User: The target is a DUF5675 domain-containing protein from Flavobacteriaceae: MLMLKRIYLATAVHGELTLNGKHIAYTIELPWQDNKKRISCVPEGIYVLRKRYSEKFKWYFVLLDVPNRNCILIHPANDAQKELQGCIAPVTQFTAEGKGTESRKTMQKLTNALEPYRINRQIKLCITSNTSENEKQ

The starting binder is a nanobody: ELQLVESGGGLVQAGGSLTVSCAASGDIDSMDRLGWSRQAPGKERELVAEISVLDRTKYADTVKGRFTISRDNAKNTLYLQMNSLKPEDTAMYYCAARRMIPDGDKVHWGQGTQVTVSG

A model of the two together, with the target as the first chain:
């Protein structure tokens, strides 16, 4: 089970990706803004992932069936405010609120870690936090 | 190469029912969503119904409760069951398959099938 545990900050969301309890990556996302297109991270929940390739991102993942959102991906980025419109970017370390390092290398690490699970079962991402609805605001 | 071929359109009286079908051949398994859109003369094409690879469905408000989208994976066929048809449902109905890519959706369209609701 791939888990994303979030912490909601003023201008960004920081997170930790674990696979069966083992640390894989940190993440950056846009802040929660009521799931509004282009400015909000996506709702917490369980999403099925599909692996894809593009020249722009190389390997990336698509989140299926995100409520009221299209084209939500896990892809490389080091700056959430400059590069994301609701997608999730894995990073090795945080450098500031909404910023991190080595997202492309981290993406490759994530891709390699998930490969054993891709062929015979759906890859599922669970996005959660310890944050109540009041604290997300 | 993905090919989509619609069938089942025709003339039907208001209040009636009709099922349109979309037969798919080629790489349908790489698509994320399948759906139906329609275009009446002089109007823009609008989404009618959509079903994801996970069987999650979504409907335009104008057809909710009247239309049902479904698929048969064994036959690679997408269906739209249309009940309680109204003259406003008259349009060319297009099957679409969508794949999410970094710059949005890549869409494959069928040729369309005409549905005409009289009365």
């Amino acid at each position: 089970m791939l888990m994303l545990k979030r912490i909601y900050l003023a201008t960004a969301v920081h997170g930790e990706l674990t696979l069966n309890g083992k640390h894989i990556a940190y993440t950056i996302e846009l802040p929660w803004q009521d799931n509004k297109k282009r400015i909000s991270c996506v709702p917490e929940g369980i999403y099925v992932l599909r692996k894809r390739y593009s020249e722009k991102f190389k390997w990336y993942f698509v989140l299926l069936d995100v409520p009221n959102r299209n084209c939500i991906l896990i892809h490389p980025a080091n700056d959430a405010q400059k590069e994301l419109q609701g997608c999730i970017a894995p990073v090795t370390q945080f450098t500031a609120e909404g910023k991190g390092t080595e997202s492309r290398k981290t993406m490759q690490k994530l891709t390699n870690a998930l490969e054993p699970y891709r062929i015979n079962r759906q890859i599922k991402l669970c996005i959660t936090s310890n944050t109540s609805e009041n604290e997300k605001q | 190469e993905l090919q989509l071929v619609e069938s089942g359109g025709g003339l039907v009286q208001a209040g009636g029912s009709l099922t349109v079908s979309c037969a798919a051949s080629g790489d349908i398994d790489s698509m994320d969503r399948l759906g139906w859109s329609r275009q009446a003369p002089g109007k823009e094409r609008e989404l009618v119904a959509e079903i994801s690879v996970l069987d999650r469905t979504k409907y335009a408000d104008t057809v909710k409760g009247r239309f049902t989208i479904s698929r048969d994976n064994a036959k690679n066929t997408l269906y739209l069951q249309m009940n309680s048809l109204k003259p406003e449902d008259t349009a060319m109905y297009y099957c679409a398959a969508r794949r999410m890519i970094p710059d949005g959706d890549k869409v494959h369209w069928g040729q369309g099938t005409q549905v005409t609701v009289s009365g």

Where does it sit?

Model: The structures and outcomes here are all computed, so experiments might show something different. Numbering is sequential along each chain, with no antibody scheme.

The binder's CDR1 meets target Arg50 and Arg52 through backbone hydrogen bonds and salt bridges. CDR2 lies against target Val48, Leu64 and Asp65. CDR3 covers target Arg52, Ser54, Phe57, Tyr60, Val62 and Cys71.

User: How would you describe the impact of D29W, D32E and G104I on binding?

Model: Binder Asp29 makes a backbone hydrogen bond to target Arg50, binder Asp32 pairs with both target arginines and touches Leu64, and binder Gly104 grazes target Cys71. The predicted impact is strongly negative, and no reliable pose emerges. The longer glutamate may misalign the salt bridges, though either bulky replacement could also interfere.

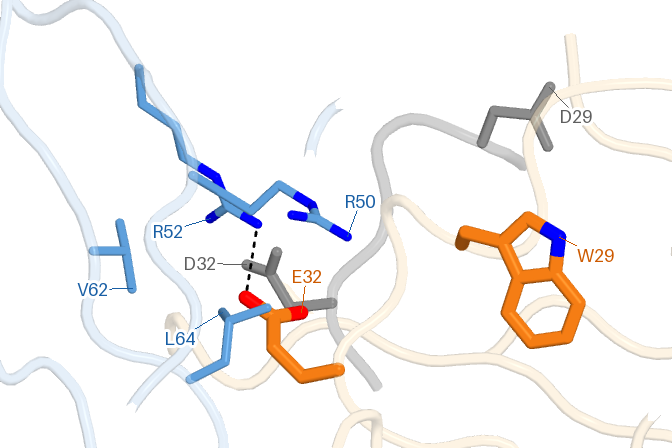
D32E and D29W, with old side chains gray, new ones orange, and target Arg50, Arg52, Val62 and Leu64 blue. These views use one predicted model apiece and draw its polar contacts as dashes; some don't hold up in repeat predictions, and the text doesn't count them.

User: Say what D32W, V53W and R99E do to the interaction.

Model: Binder Asp32 supplies the salt bridges, binder Val53 brushes target Arg50 and Leu64, and binder Arg99 rests against the like-charged target Arg52. The modelled interaction loosens greatly, leaving the placement uncertain. Glutamate might suit a neighbouring arginine, but losing the Asp32 charge and adding two large rings probably outweighs that.

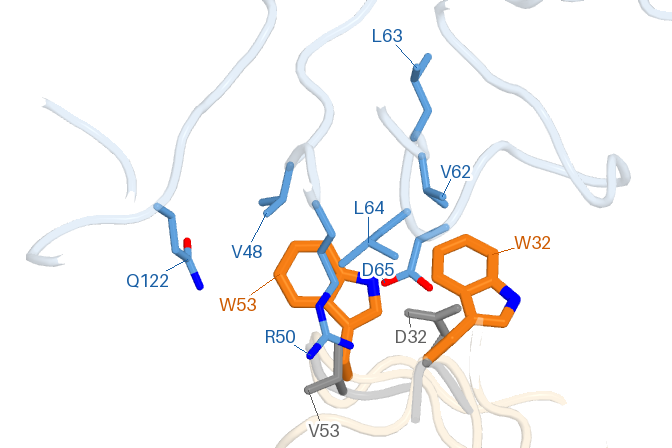
V53W and D32W laid onto the earlier pose, near target Val48, Arg50 and Leu64.

User: How do S30E, L54G and M100E alter recognition of the target?

Model: Binder Ser30 and Met100 make backbone hydrogen bonds to target Arg52, and the methionine also meets target Val62 and Cys71. Binder Leu54 covers target Val48, Leu64 and Asp65. Predicted recognition worsens sharply, with no dependable pose. Glycine would strip away the leucine's hydrophobic contact, a plausible but unisolated cause.

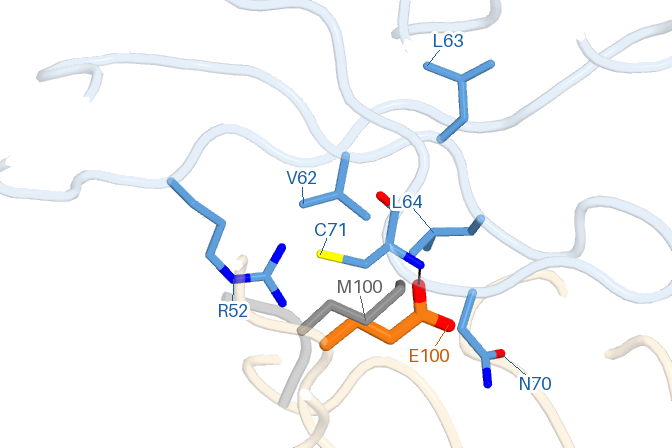
M100E beside target Arg52, Val62, Asn70 and Cys71.

User: R56K, R99I and D105E: good idea or bad idea for binding?

Model: Binder Arg56 leans on target Asp65, binder Arg99 on target Arg52, and binder Asp105 has no steady partner. Good idea: predicted affinity rises, and this variant becomes the running best.

Lys56 and Ile99 keep those contacts, while Glu105 just reaches target Asn70. Binder Arg33 gains a hydrogen bond to that asparagine, and binder Val53 settles against target Leu64. Removing the repulsion between arginines may help, although the mutations are not separated.

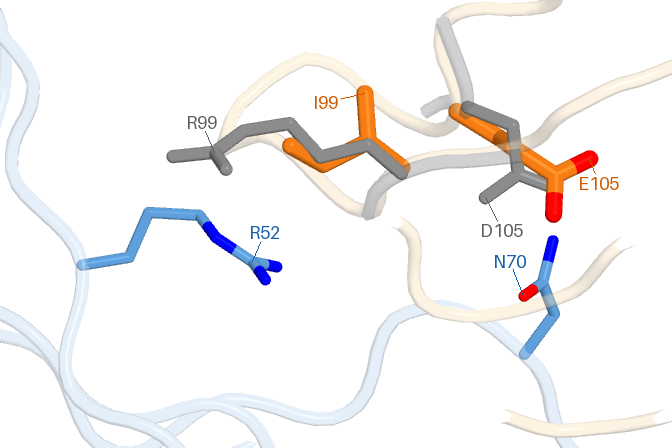
R99I and D105E with target Arg52 and Asn70.

User: Suppose S52V, I99V and E105D were added. Would this become a poorer binder?

Model: Binder Ser52 hydrogen-bonds to target Asp65, while binder Ile99 and Glu105 touch target Arg52 and Asn70 respectively. Yes, a far poorer one is predicted, without a trustworthy pose. Valine lacks serine's hydroxyl, and the other two mutations shorten side chains, so several contacts could weaken together.

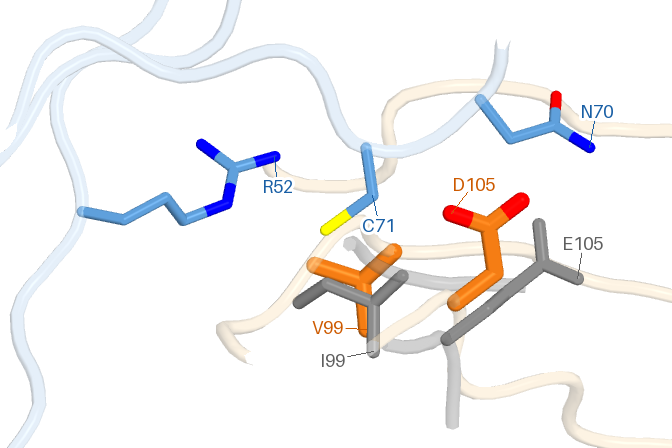
E105D and I99V near target Arg52, Asn70 and Cys71.

User: Tag the E105F variant as better, worse or tie.

Model: Binder Glu105 only skims target Asn70. Worse, by a wide predicted margin, and the docking is unresolved. So light a contact hardly explains this, though an aromatic ring may be a poor substitute for a charged group beside a polar amide.

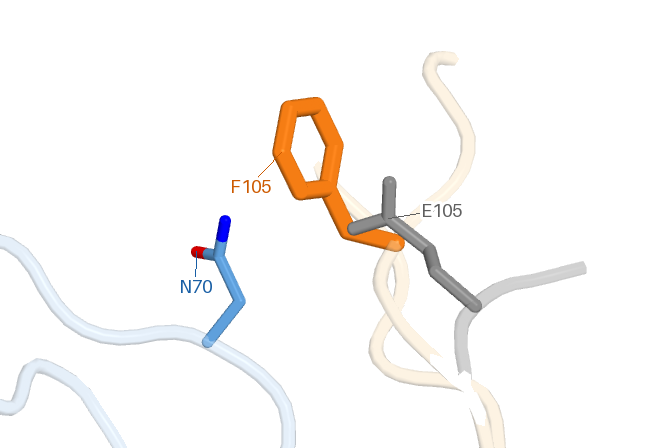
E105F next to target Asn70.

User: What impact does M31Q have on binding?

Model: Binder Met31 makes a backbone hydrogen bond to target Arg50. The predicted impact is positive, and M31Q joins the running best. Gln31 makes the same bond, so the contacts leave the gain unexplained.

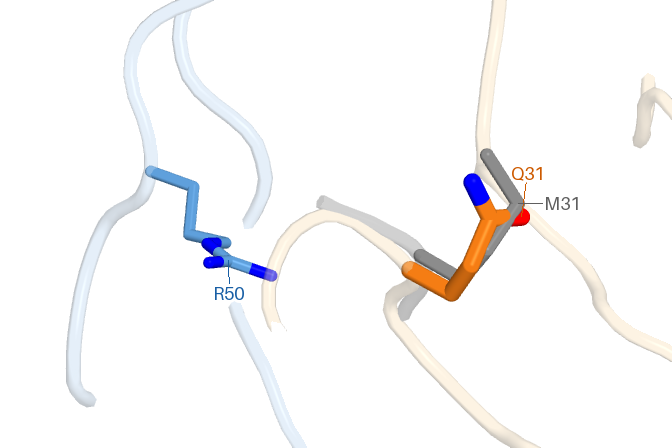
M31Q next to target Arg50.

User: What do V53D, L54R and D103Y do to the interaction?

Model: Binder Val53 and Leu54 together cover target Val48, Arg50 and Leu64, and binder Asp103 now forms a salt bridge with target Lys56. The interaction is expected to loosen severely, and no convincing complex forms. Likely costs are placing charges on a hydrophobic patch and removing an ion pair.

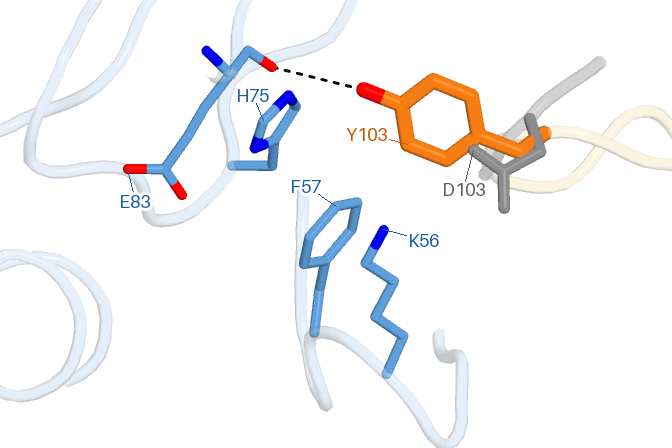
D103Y with target Lys56, Phe57, His75 and Glu83.

User: How does recognition change with M100R, P102K and G104Y?

Model: Binder Met100 lies on target Val62 and Cys71, with backbone bonds to target Arg52 and Tyr60. Binder Pro102 nestles against target Ser54, Phe57 and Tyr60, and binder Gly104 grazes target Cys71. Modelled recognition becomes much worse, with no clear placement. Added positive charge may suit this basic surface poorly, and replacing proline and glycine could reshape CDR3.

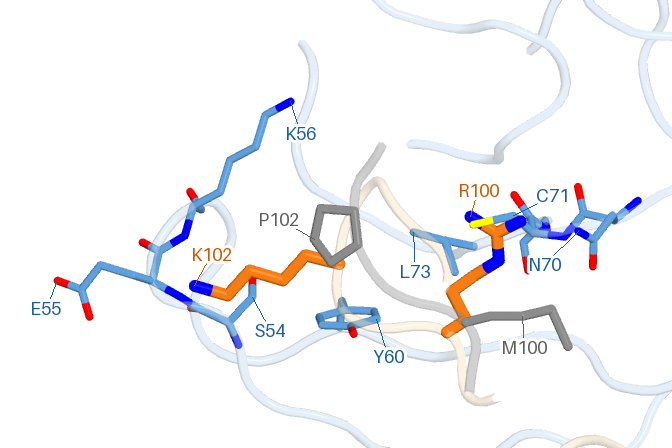
M100R and P102K laid onto the earlier pose, near target Ser54, Lys56, Tyr60 and Cys71.

User: S30E, V53Y and E105D: good idea or bad?

Model: In the running best, binder Ser30 lightly touches both target arginines, binder Val53 sits on target Arg50 and Leu64, and binder Glu105 hydrogen-bonds to target Asn70. Bad idea: predicted binding drops steeply and the pose is unreliable. Tyrosine may crowd the valine's space, and aspartate may fall short of the asparagine.

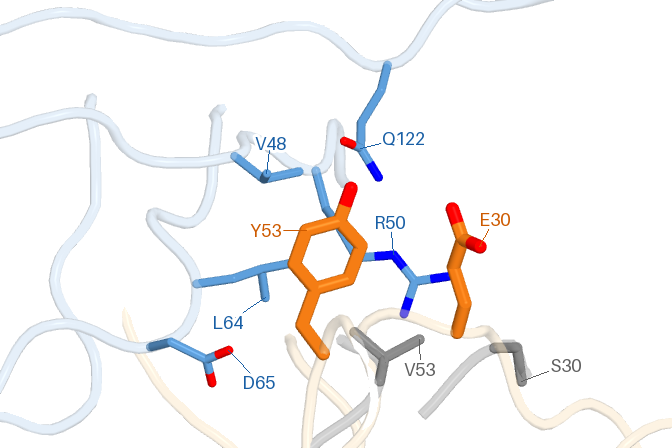
V53Y and S30E laid onto the earlier pose, near target Val48, Arg50 and Leu64.

User: Suppose S30D, M100E and I101R were present. Would binding be poorer?

Model: Binder Ser30 and Met100 have the contacts just described, and binder Ile101 brushes target Tyr60, Cys71 and Leu73. No, binding is predicted to improve, and all three enter the running best.

Asp30 makes a backbone hydrogen bond to target Arg52. Glu100 gives up its own bond to that arginine but keeps its other contacts, touches target Asn70 and hydrogen-bonds to the backbone of target Cys71. Arg101 makes only glancing contacts. Binder Pro102 gains target Leu73, while binder Asp103 loses its salt bridge.

The new hydrogen bonds may drive the gain. M100E also appears in an earlier, much poorer variant, so the accompanying mutations evidently matter.

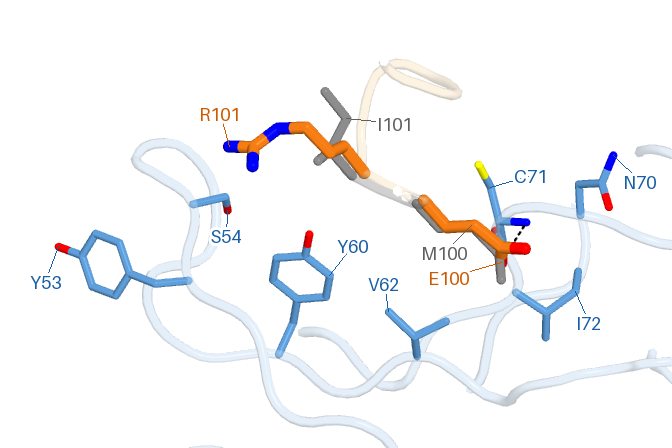
M100E and I101R among target Tyr53, Tyr60, Val62, Asn70 and Cys71.

User: Is the R101F variant better, worse or a tie?

Model: Binder Arg101 skims target Tyr53, Ser54, Tyr60, Cys71 and Leu73. Far worse, in the prediction. Phe101 rests on target Arg52, and the backbone bond of binder Glu100 switches from target Tyr60 to Arg52. Binder Asp30 loses its bond to that arginine. The ring seems to win its contact by pulling the loop out of a better arrangement.

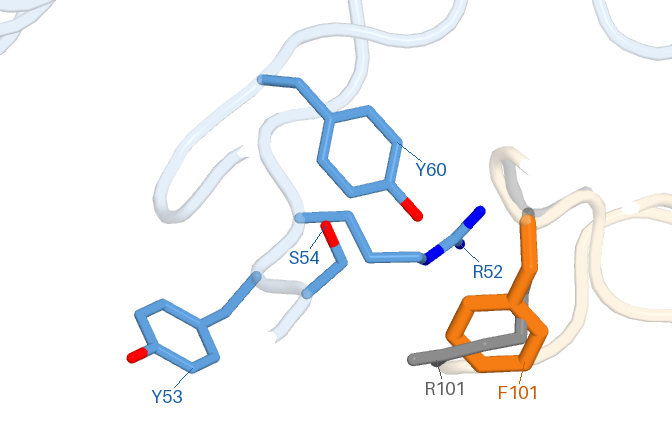
R101F with target Arg52, Tyr53, Ser54 and Tyr60.

User: How would you describe the impact of S52W, L54F and P102L?

Model: Binder Ser52 bonds to target Asp65, binder Leu54 covers target Val48 and Leu64, and binder Pro102 occupies the patch around target Phe57 and Tyr60. The computed impact is heavily negative.

The nanobody docks differently: Phe54 takes the proline's patch, Leu102 moves to target Val48, Leu64 and Asp65, and Trp52 finds no steady partner. The enlarged CDR2 probably no longer fits its original seat.

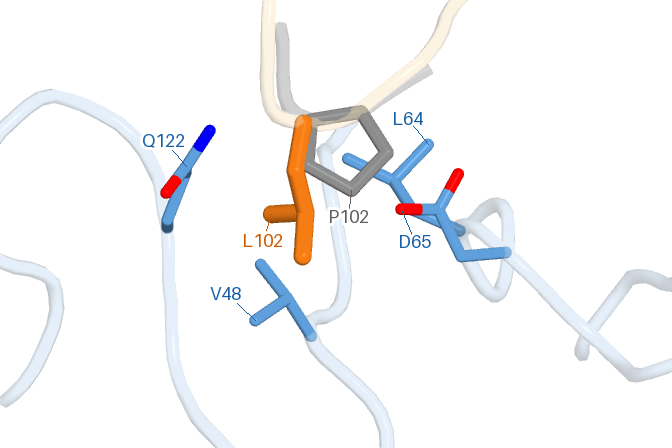
P102L near target Val48, Leu64 and Asp65, with the old binder laid onto the new pose.

User: Say what S52D, E100D and P102E do to the interaction.

Model: Binder Ser52 and Pro102 sit as before, and binder Glu100 bonds to target Tyr60 and Cys71. The predicted interaction loosens greatly.

Asp52 puts a negative charge beside target Asp65, although binder Lys56 gains a salt bridge there. Asp100 keeps its bond to target Cys71, but the backbone bond to target Tyr60 passes to Glu102. Binder Asp30 loses its bond to target Arg52, and binder Val53 its packing against target Leu64. Charge repulsion and an acid on an aromatic patch are plausible causes.

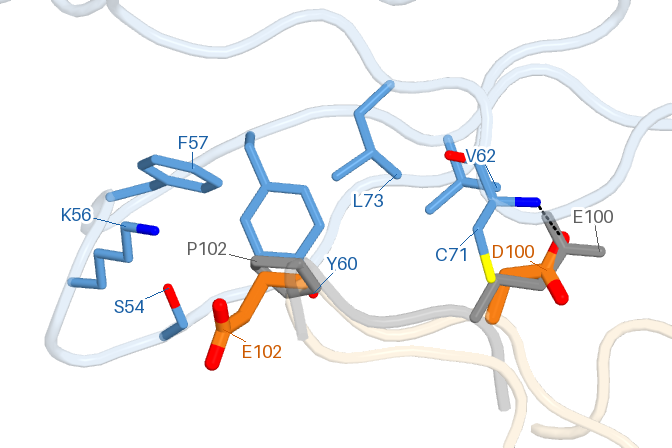
E100D and P102E with target Phe57, Tyr60, Val62 and Cys71.

User: How do L54F, K56H and I99Y alter recognition?

Model: Binder Leu54 touches target Val48 and Leu64, binder Lys56 meets target Asp65, and binder Ile99 meets target Arg52. Predicted recognition deteriorates badly, leaving no credible pose. Rigid rings may fit poorly in these spaces, though none can be singled out.

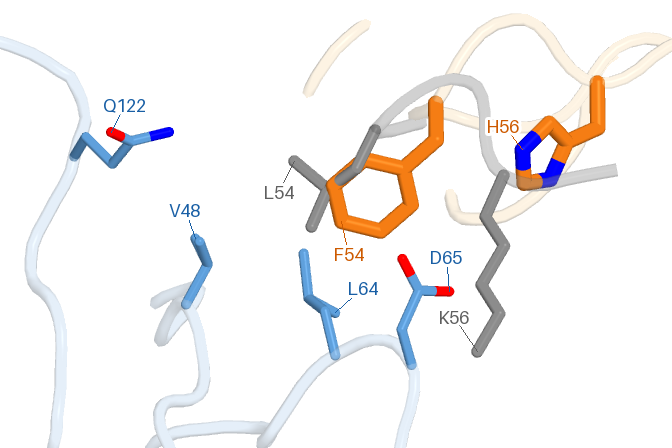
L54F and K56H near target Val48, Leu64 and Asp65.

User: Which design is best overall?

Model: It carries S30D, M31Q, R56K, R99I, M100E, I101R and D105E. It is predicted to bind far better than the start, with a confidently modelled interface: ELQLVESGGGLVQAGGSLTVSCAASGDIDDQDRLGWSRQAPGKERELVAEISVLDKTKYADTVKGRFTISRDNAKNTLYLQMNSLKPEDTAMYYCAARIERPDGEKVHWGQGTQVTVSG

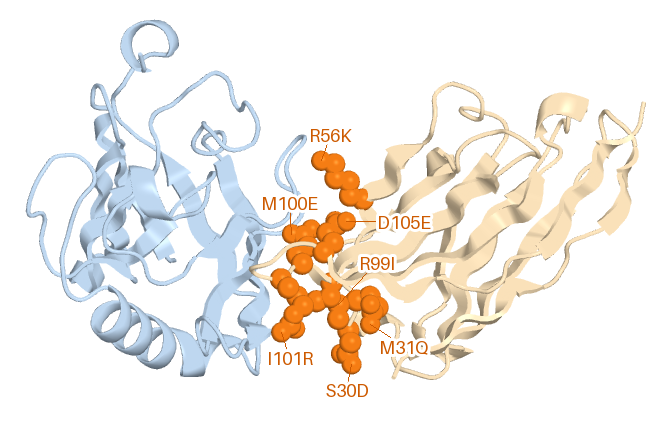
The final complex, with the target pale blue, the binder pale orange and the mutated side chains as orange spheres.

User: What does this target want from a binder?

Model: The predictions favor an acidic CDR1 facing target Arg50 and Arg52, with backbone bonds from binder positions 29 to 31, glutamine at 31 and salt bridges from Asp32. In CDR2, they favor a small hydroxyl at 52 and lysine at 56 for target Asp65, with modest aliphatic side chains at 53 and 54 over target Leu64.

In CDR3, they favor uncharged Ile99 against target Arg52, compact Pro102 against target Phe57 and Tyr60, and glutamates at 100 and 105 reaching target Cys71 and Asn70.

The clearest thing to avoid is phenylalanine at binder position 101 or 105, since each alone sharply lowers predicted binding. Bulky rings or charges at binder positions 52 to 54, and replacements for Asp32 or Pro102, also look unfavorable, though that evidence comes only from combined mutations.